A lysine reaches out from a loop beside a patch of mostly small or nonpolar residues on the target, a 4Fe-4S ferredoxin iron-sulfur binding domain protein from Synergistota. The binder facing this patch is a 126-residue nanobody. All structures and binding outcomes here are computed, and none has been checked by experiment.

Target sequence: MAKGRINVLEEYCKSCGLCVAACPVKVLRISEKINSRGHRPVEQFKEGCIGCAMCATSCPDAAIEVFKVVEG

Starting nanobody: QVQLVESGGGLVQAGGSLRLSCAASGNLADHYVMGWYRQTPGSQRELVATILMRKHGPAGNTNYVDSVKGRFTISGDNAKNTVYLQMSSLKPEDTAVYYCNLAQYDYEYHRLLDYWGQGTQVTVSS

Co-folded model of the target and the binder:
């Protein structure tokens, strides 16, 4: 059950991989897409985001937004 | 290959403090993430704190799980490739095996390289 979700601002991503390393649940990878700046943006490839924001806070390009799923 | 050497841990009374250390050696990238995770029997390993480590420059962003904010502080010594976890105001629920983690991205093979220490027991008595 996912407790969070992310939005990747793909045009900002420069494929540094820091968010992949920082994700404690290991749900991120560098995609095979190519953005308009020539970089491969990060993507979530499996379920399990917990909404911790480690990816967003580790990104030097501010390419990730994180949202917690609120129940109640 | 990366090797992690953990130290610290032990038995402490509630309200007390401990400091964990983890030194990394081997083939380290220019940027890598170190952190501490903890696990109790029957549970998944859970995040405690992470820090961005840089070969050149100061340590970067830190992140904490909510249950330890204000009580635990992670810091890094980039020159020694060493991370520290200062644990204060310890509670019995902090009792767990604490594992050091180092994660770095291998751009040549487009994969996460994820390394773990052997773990150190922290026991907080009530």
């Amino acid at each position: 059950m996912a407790k969070g979700r992310i939005n990747v601002l793909e045009e900002y991503c420069k494929s540094c991989g820091l968010c992949v390393a920082a994700c404690p649940v290991k749900v991120l990878r560098i995609s095979e897409k190519i953005n308009s700046r020539g970089h491969r943006p990060v993507e979530q490839f499996k379920e399990g985001c917990i909404g911790c924001a480690m990816c967003a806070t580790s990104c030097p390009d501010a390419a990730i937004e994180v949202f917690k799923v609120v129940e109640g | 290959q990366v090797q992690l050497v953990e130290s610290g841990g032990g038995l402490v009374q509630a309200g007390g403090s401990l400091r964990l250390s983890c030194a990394a050696s081997g083939n380290l990238a220019d940027h890598y993430v170190m952190g501490w995770y903890r696990q109790t029997p029957g549970s998944q390993r859970e995040l405690v704190a992470t820090i961005l480590m840089r070969k050149h420059g100061p340590a970067g962003n830190t992140n904490y799980v909510d249950s330890v904010k204000g009580r635990f502080t992670i810091s890094g010594d980039n020159a020694k490739n060493t991370v520290y976890l200062q644990m204060s105001s310890l509670k019995p629920e902090d009792t767990a095996v604490y594992y050091c983690n180092l994660a770095q991205y291998d751009y040549e093979y487009h994969r996460l390289l994820d390394y773990w220490g052997q773990g150190t027991q922290v026991t907080v008595s009530s």

Numbering is sequential along each chain and follows no antibody scheme. The nanobody's CDR3 loop lies against target C16, G17, V20, A21, K26 and I30. CDR1 meets the helix bearing L18, A21 and A22, while framework residues reach P24, M54 and T57. Edited positions always belong to the binder, and the starting design is the first running best.

The first design pairs L to I at position 112 with D to R at position 114, both in CDR3. L112 rests on target V20, A21 and K26, and D114 forms a salt bridge with K26. The result is a poorer predicted binder, with no reliable placement on the target. Arginine facing lysine plausibly turns attraction into repulsion, though the isoleucine may share the blame.

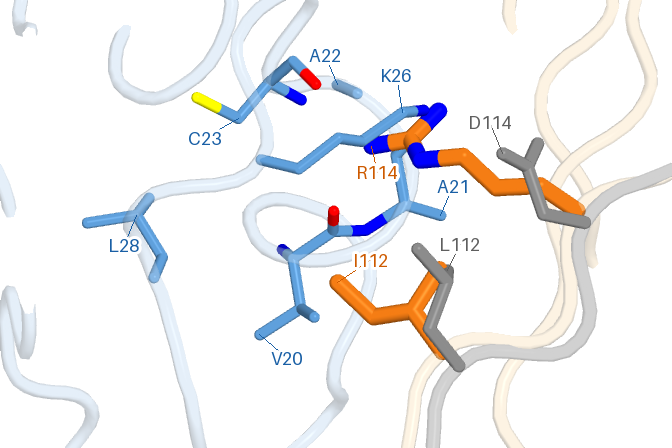
L to I at position 112 and D to R at position 114, overlaid on the earlier pose near target V20, A21 and K26, with old side chains gray, new ones orange and target residues blue. In every panel, a dashed line is a polar contact in that particular model; a bond that most other predictions lack is treated as absent in the text.

L to M at position 112 alone replaces the leucine lying on target V20, A21 and K26. The edit is predicted to be harmful, and the binding pose becomes uncertain. Methionine is also hydrophobic, so the spot may depend on leucine's particular shape.

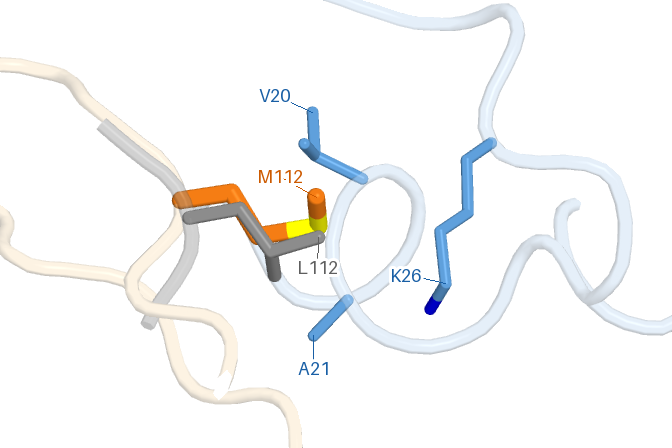
L to M at position 112, beside target V20, A21 and K26.

A to F at position 103 changes a CDR3 alanine that sits against target A21. This design is a much poorer predicted binder and has no dependable pose. Two alanines in contact imply a narrow gap, probably too narrow for a ring.

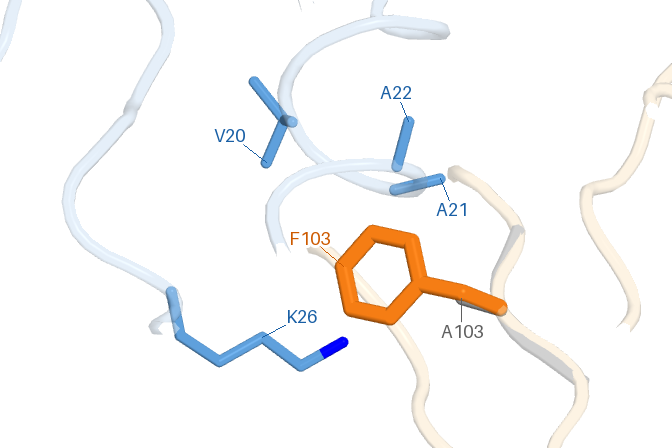
A to F at position 103, overlaid on the earlier pose near target V20, A21, A22 and K26.

H to W at position 110 alters a CDR3 residue that only grazes target R40. It is predicted to be harmless, with no clear gain, and is not kept. The tryptophan lies against target I30 and R40, so there appears to be room here but little reward for filling it.

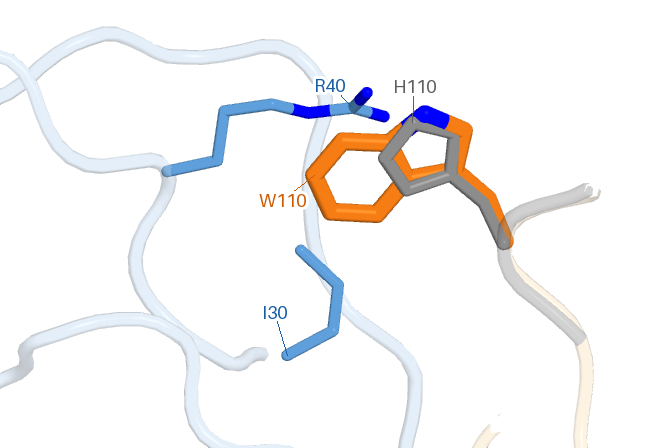
H to W at position 110, beside target I30 and R40.

In CDR1, V to I at position 33 lengthens a side chain that contacts target A21 and A22. A poorer predicted binder results, with no trustworthy pose. Even one extra carbon may crowd the approach to this helix.

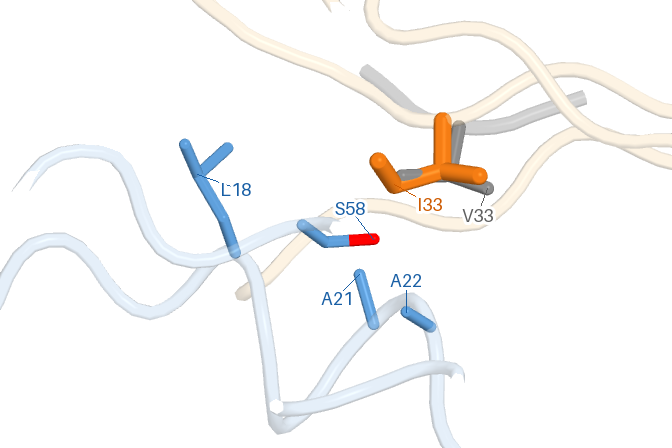
V to I at position 33, near target L18, A21, A22 and S58.

Q to V at position 104 replaces a CDR3 glutamine that brushes target A21. The edit is predicted to be harmful, and the nanobody's placement is unsettled. So faint a contact does not explain the loss; a side chain branched next to the backbone might disturb the loop's shape.

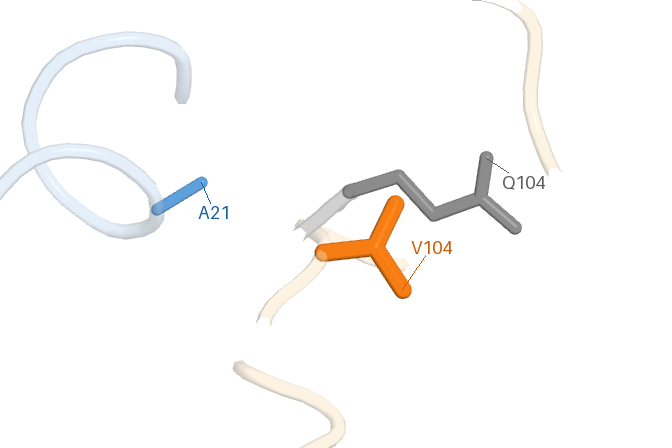
Q to V at position 104, beside target A21.

The next design combines T to K at position 50, in CDR2, with L to M at position 112. T50 is just within reach of target M54, and L112 covers V20, A21 and K26. This is a poorer predicted binder, without a convincing pose. The methionine is unfavorable by itself, so the lysine's own effect stays unknown.

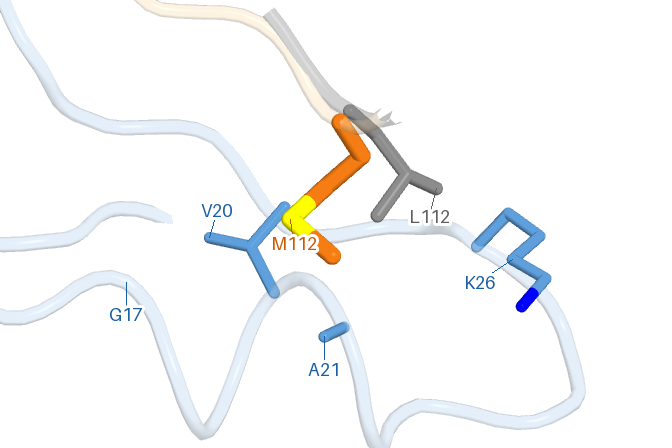
L to M at position 112, overlaid on the earlier pose near target G17, V20, A21 and K26.

E to D at position 108 shortens a CDR3 residue that has no lasting contact with the target. The edit is predicted to be harmless and is not carried forward. Aspartate also stays clear of the target and keeps the same charge, which probably accounts for the unchanged outcome.

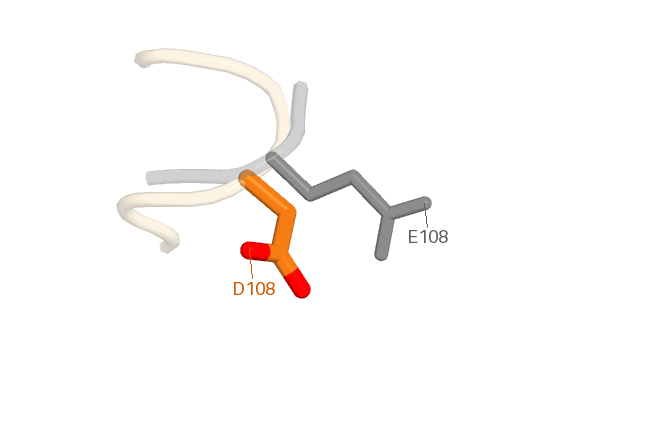
E to D at position 108, with no target residue near enough to draw.

A to I at position 103 comes together with L to M at position 112. The alanine touches target A21, and the leucine touches V20, A21 and K26. The pair is predicted to be harmful and leaves the pose in doubt. Crowding at 103 would fit the phenylalanine result, but the methionine alone could account for this one.

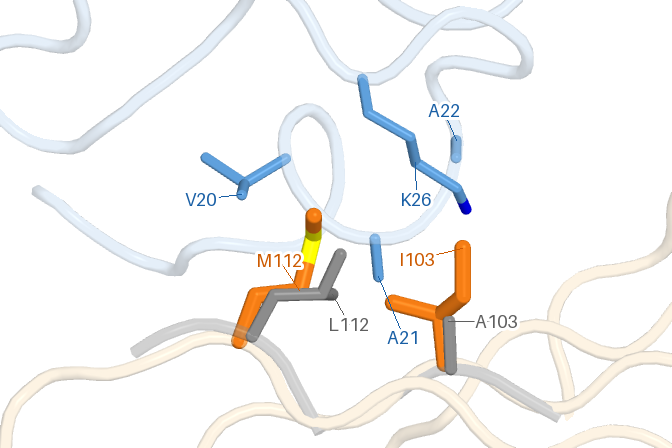
A to I at position 103 and L to M at position 112, overlaid on the earlier pose near target V20, A21, A22 and K26.

Y to R at position 107 replaces a CDR3 tyrosine that lies against target C16 and hydrogen bonds to its backbone. The design is a better predicted binder and becomes the running best. Arginine preserves both the packing and the hydrogen bond, while binder W116 comes to rest on target K26. The local contacts do not explain the gain, which may reflect a small shift in how CDR3 sits.

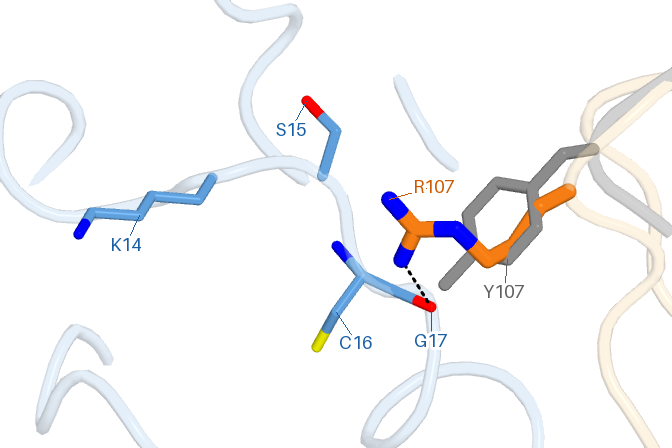
Y to R at position 107, beside target K14, S15, C16 and G17.

Y to I at position 105 is tried with L to Y at position 112. In CDR3, Y105 spreads over target G17, V20 and I30, next to L112 on V20, A21 and K26. Together they give a poorer predicted binder whose pose is unreliable. Losing a flat ring at 105 or adding one at 112 could each spoil the fit around V20.

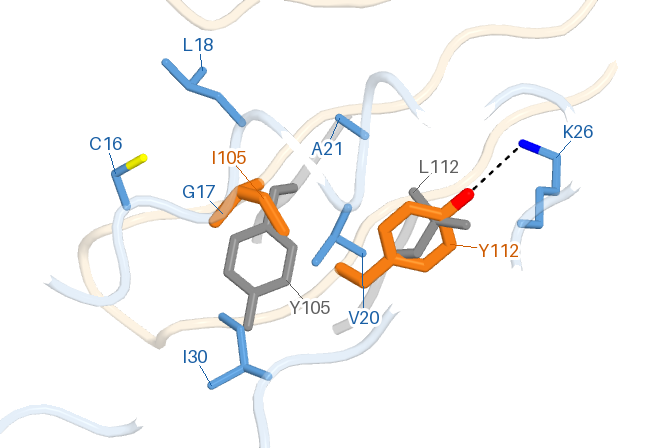
Y to I at position 105 and L to Y at position 112, near target G17, V20, A21, K26 and I30.

Another design joins L to F at position 52 with Y to F at position 105. L52, in CDR2, makes no persistent target contact, while Y105 covers G17, V20 and I30. The combination is predicted to be helpful, and both edits enter the running best. F52 reaches target S58, and F105 adds C16 to the tyrosine's contacts. Elsewhere, binder N61 loses touch with target M54, and binder L112 with target A21. Removing a hydroxyl may suit the nonpolar surface under 105, and the ring at 52 may bridge a gap, but neither edit can be credited alone.

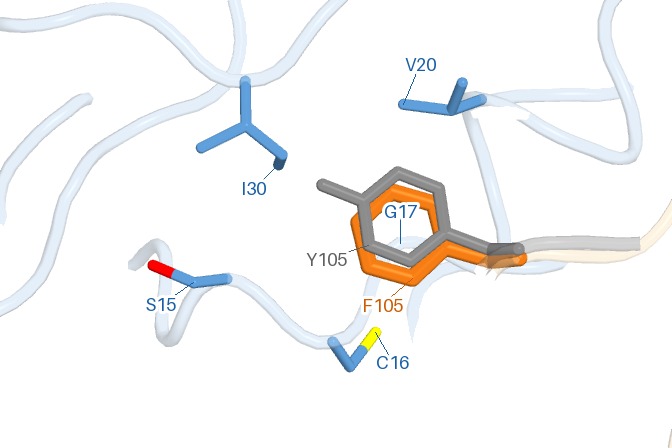
Y to F at position 105, beside target S15, C16, G17, V20 and I30.

A to I at position 103 is now paired with L to R at position 112. A103 sits against target A21, and L112 against V20 and K26. This is a far poorer predicted binder, and no credible pose emerges. Added bulk against A21 and a positive charge beside K26 are both plausible causes.

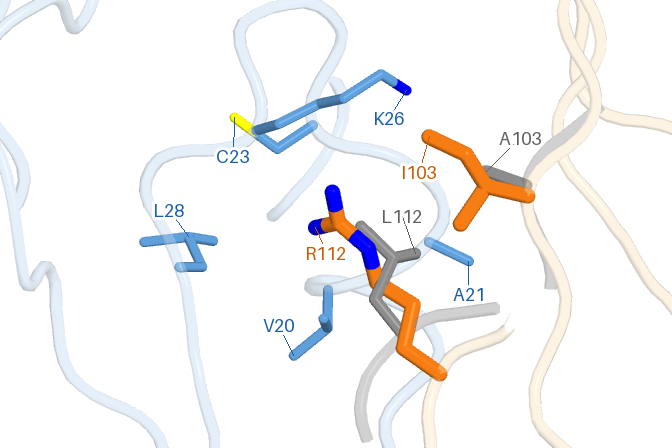
A to I at position 103 and L to R at position 112, overlaid on the earlier pose near target V20, A21 and K26.

V to G at position 33 removes the CDR1 side chain that meets target A21 and A22. The edit is predicted to be helpful, and this design takes over as the running best. Glycine only skims A21, but binder F52 now also contacts target L18 and A22, and binder N61 settles against target T57. The vacated space seems to let the phenylalanine reach the helix. Taken with the isoleucine result, this suggests that bulk at 33 gets in the way.

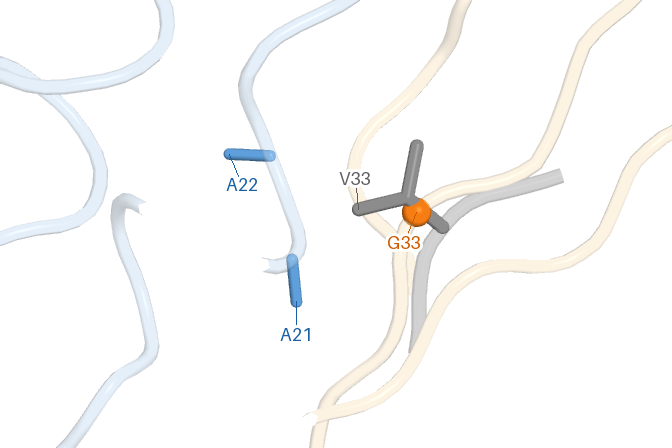
V to G at position 33, beside target A21 and A22.

L to W at position 112 exchanges the leucine on target V20 and K26 for a double ring. It is predicted to be very harmful, with no well-defined pose. Tryptophan probably overfills a space that seems closely matched to leucine.

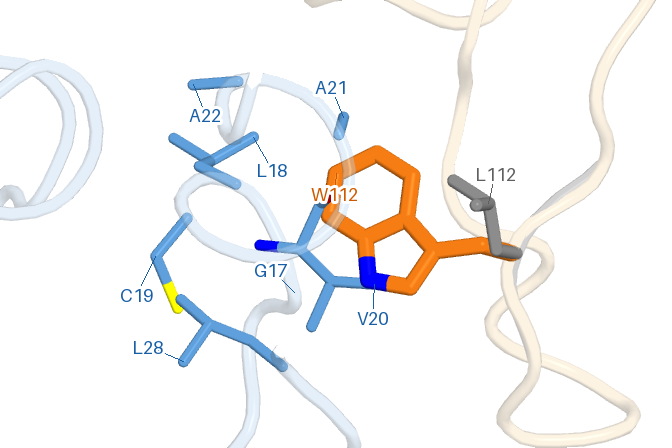
L to W at position 112, overlaid on the earlier pose near target G17, V20, A21 and L28.

F to S at position 105 accompanies H to Y at position 110. F105 covers target C16, G17, V20 and I30, whereas H110 lightly touches R40. The design is a much poorer predicted binder that cannot be placed with confidence. Since 110 tolerates tryptophan, the loss of the ring at 105 is the likelier cause, although the edits are not tested apart.

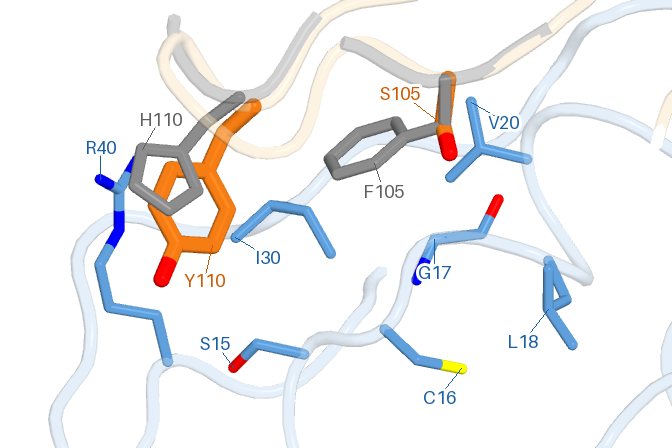
F to S at position 105 and H to Y at position 110, overlaid on the earlier pose near target C16, G17, V20, I30 and R40.

R to K at position 54 is combined with R to S at position 107. R54, in CDR2, has no stable target contact, and R107 by now only grazes target C16. The pair is predicted to be harmless, and the running best stays as it is. Neither new residue holds a contact, while binder F52 picks up target A21. Despite the earlier gain, arginine at 107 appears dispensable in this setting.

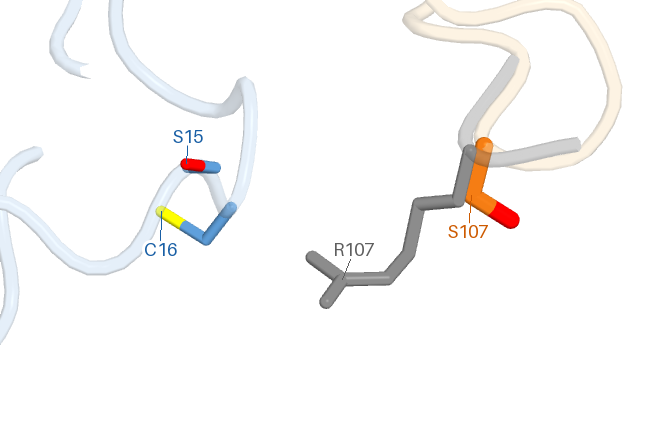
R to S at position 107, near target S15 and C16.

F to D at position 52 replaces the ring lying on target L18, A22 and S58. The edit is predicted to be harmful and is dropped. Aspartate makes only glancing contact with target A22 and M54. A short, charged side chain probably cannot cover this largely nonpolar surface, which supports a real role for F52.

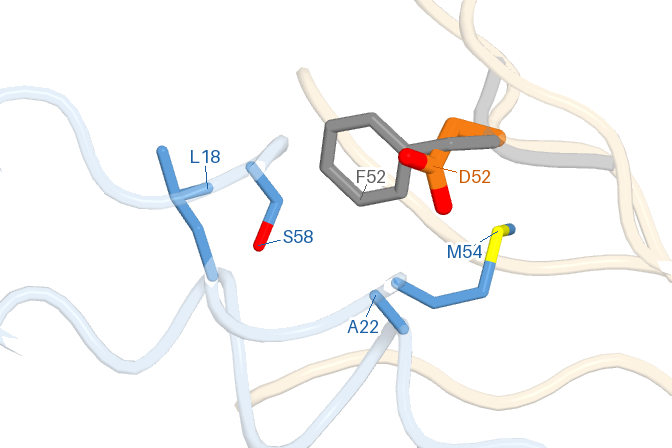
F to D at position 52, near target L18, A22, M54 and S58.

The overall best design carries V to G at position 33, L to F at position 52, Y to F at position 105 and Y to R at position 107. It is a far better predicted binder than the start, and its interface is modelled with confidence.

Final sequence: QVQLVESGGGLVQAGGSLRLSCAASGNLADHYGMGWYRQTPGSQRELVATIFMRKHGPAGNTNYVDSVKGRFTISGDNAKNTVYLQMSSLKPEDTAVYYCNLAQFDREYHRLLDYWGQGTQVTVSS

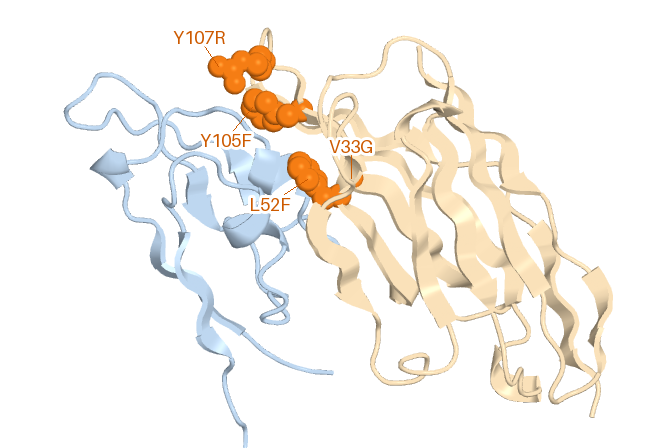
The final complex, with the target pale blue, the binder pale orange and side chains that differ from the start as orange spheres.

The predictions favor a binder that covers this target's shallow nonpolar surface with well-placed rings and leaves room for its helix. Binder F105 lies over target C16, G17, V20 and I30, and binder F52 over L18, A22 and S58, apparently helped by glycine at 33. Leucine is preferred at 112, against target V20 and K26; every design that replaces it is a poorer predicted binder. Target K26 is met by polar partners, a salt bridge from binder D114 and a hydrogen bond from N101.

Around this core, binder H31 rests on target L18, L47 and T50 on P24, N61 on T57, and N63 on C52 and M54, while binder Y37 hydrogen bonds to the backbone of P24. Most of these supporting positions are untested. Binder positions 54, 107, 108 and 110 tolerate some change. The predictions argue against bulk at 33 or 103, valine at 104 and aspartate at 52. Less certainly, because those edits come in pairs, they also disfavor losing the ring at 105 or placing a positive charge next to target K26.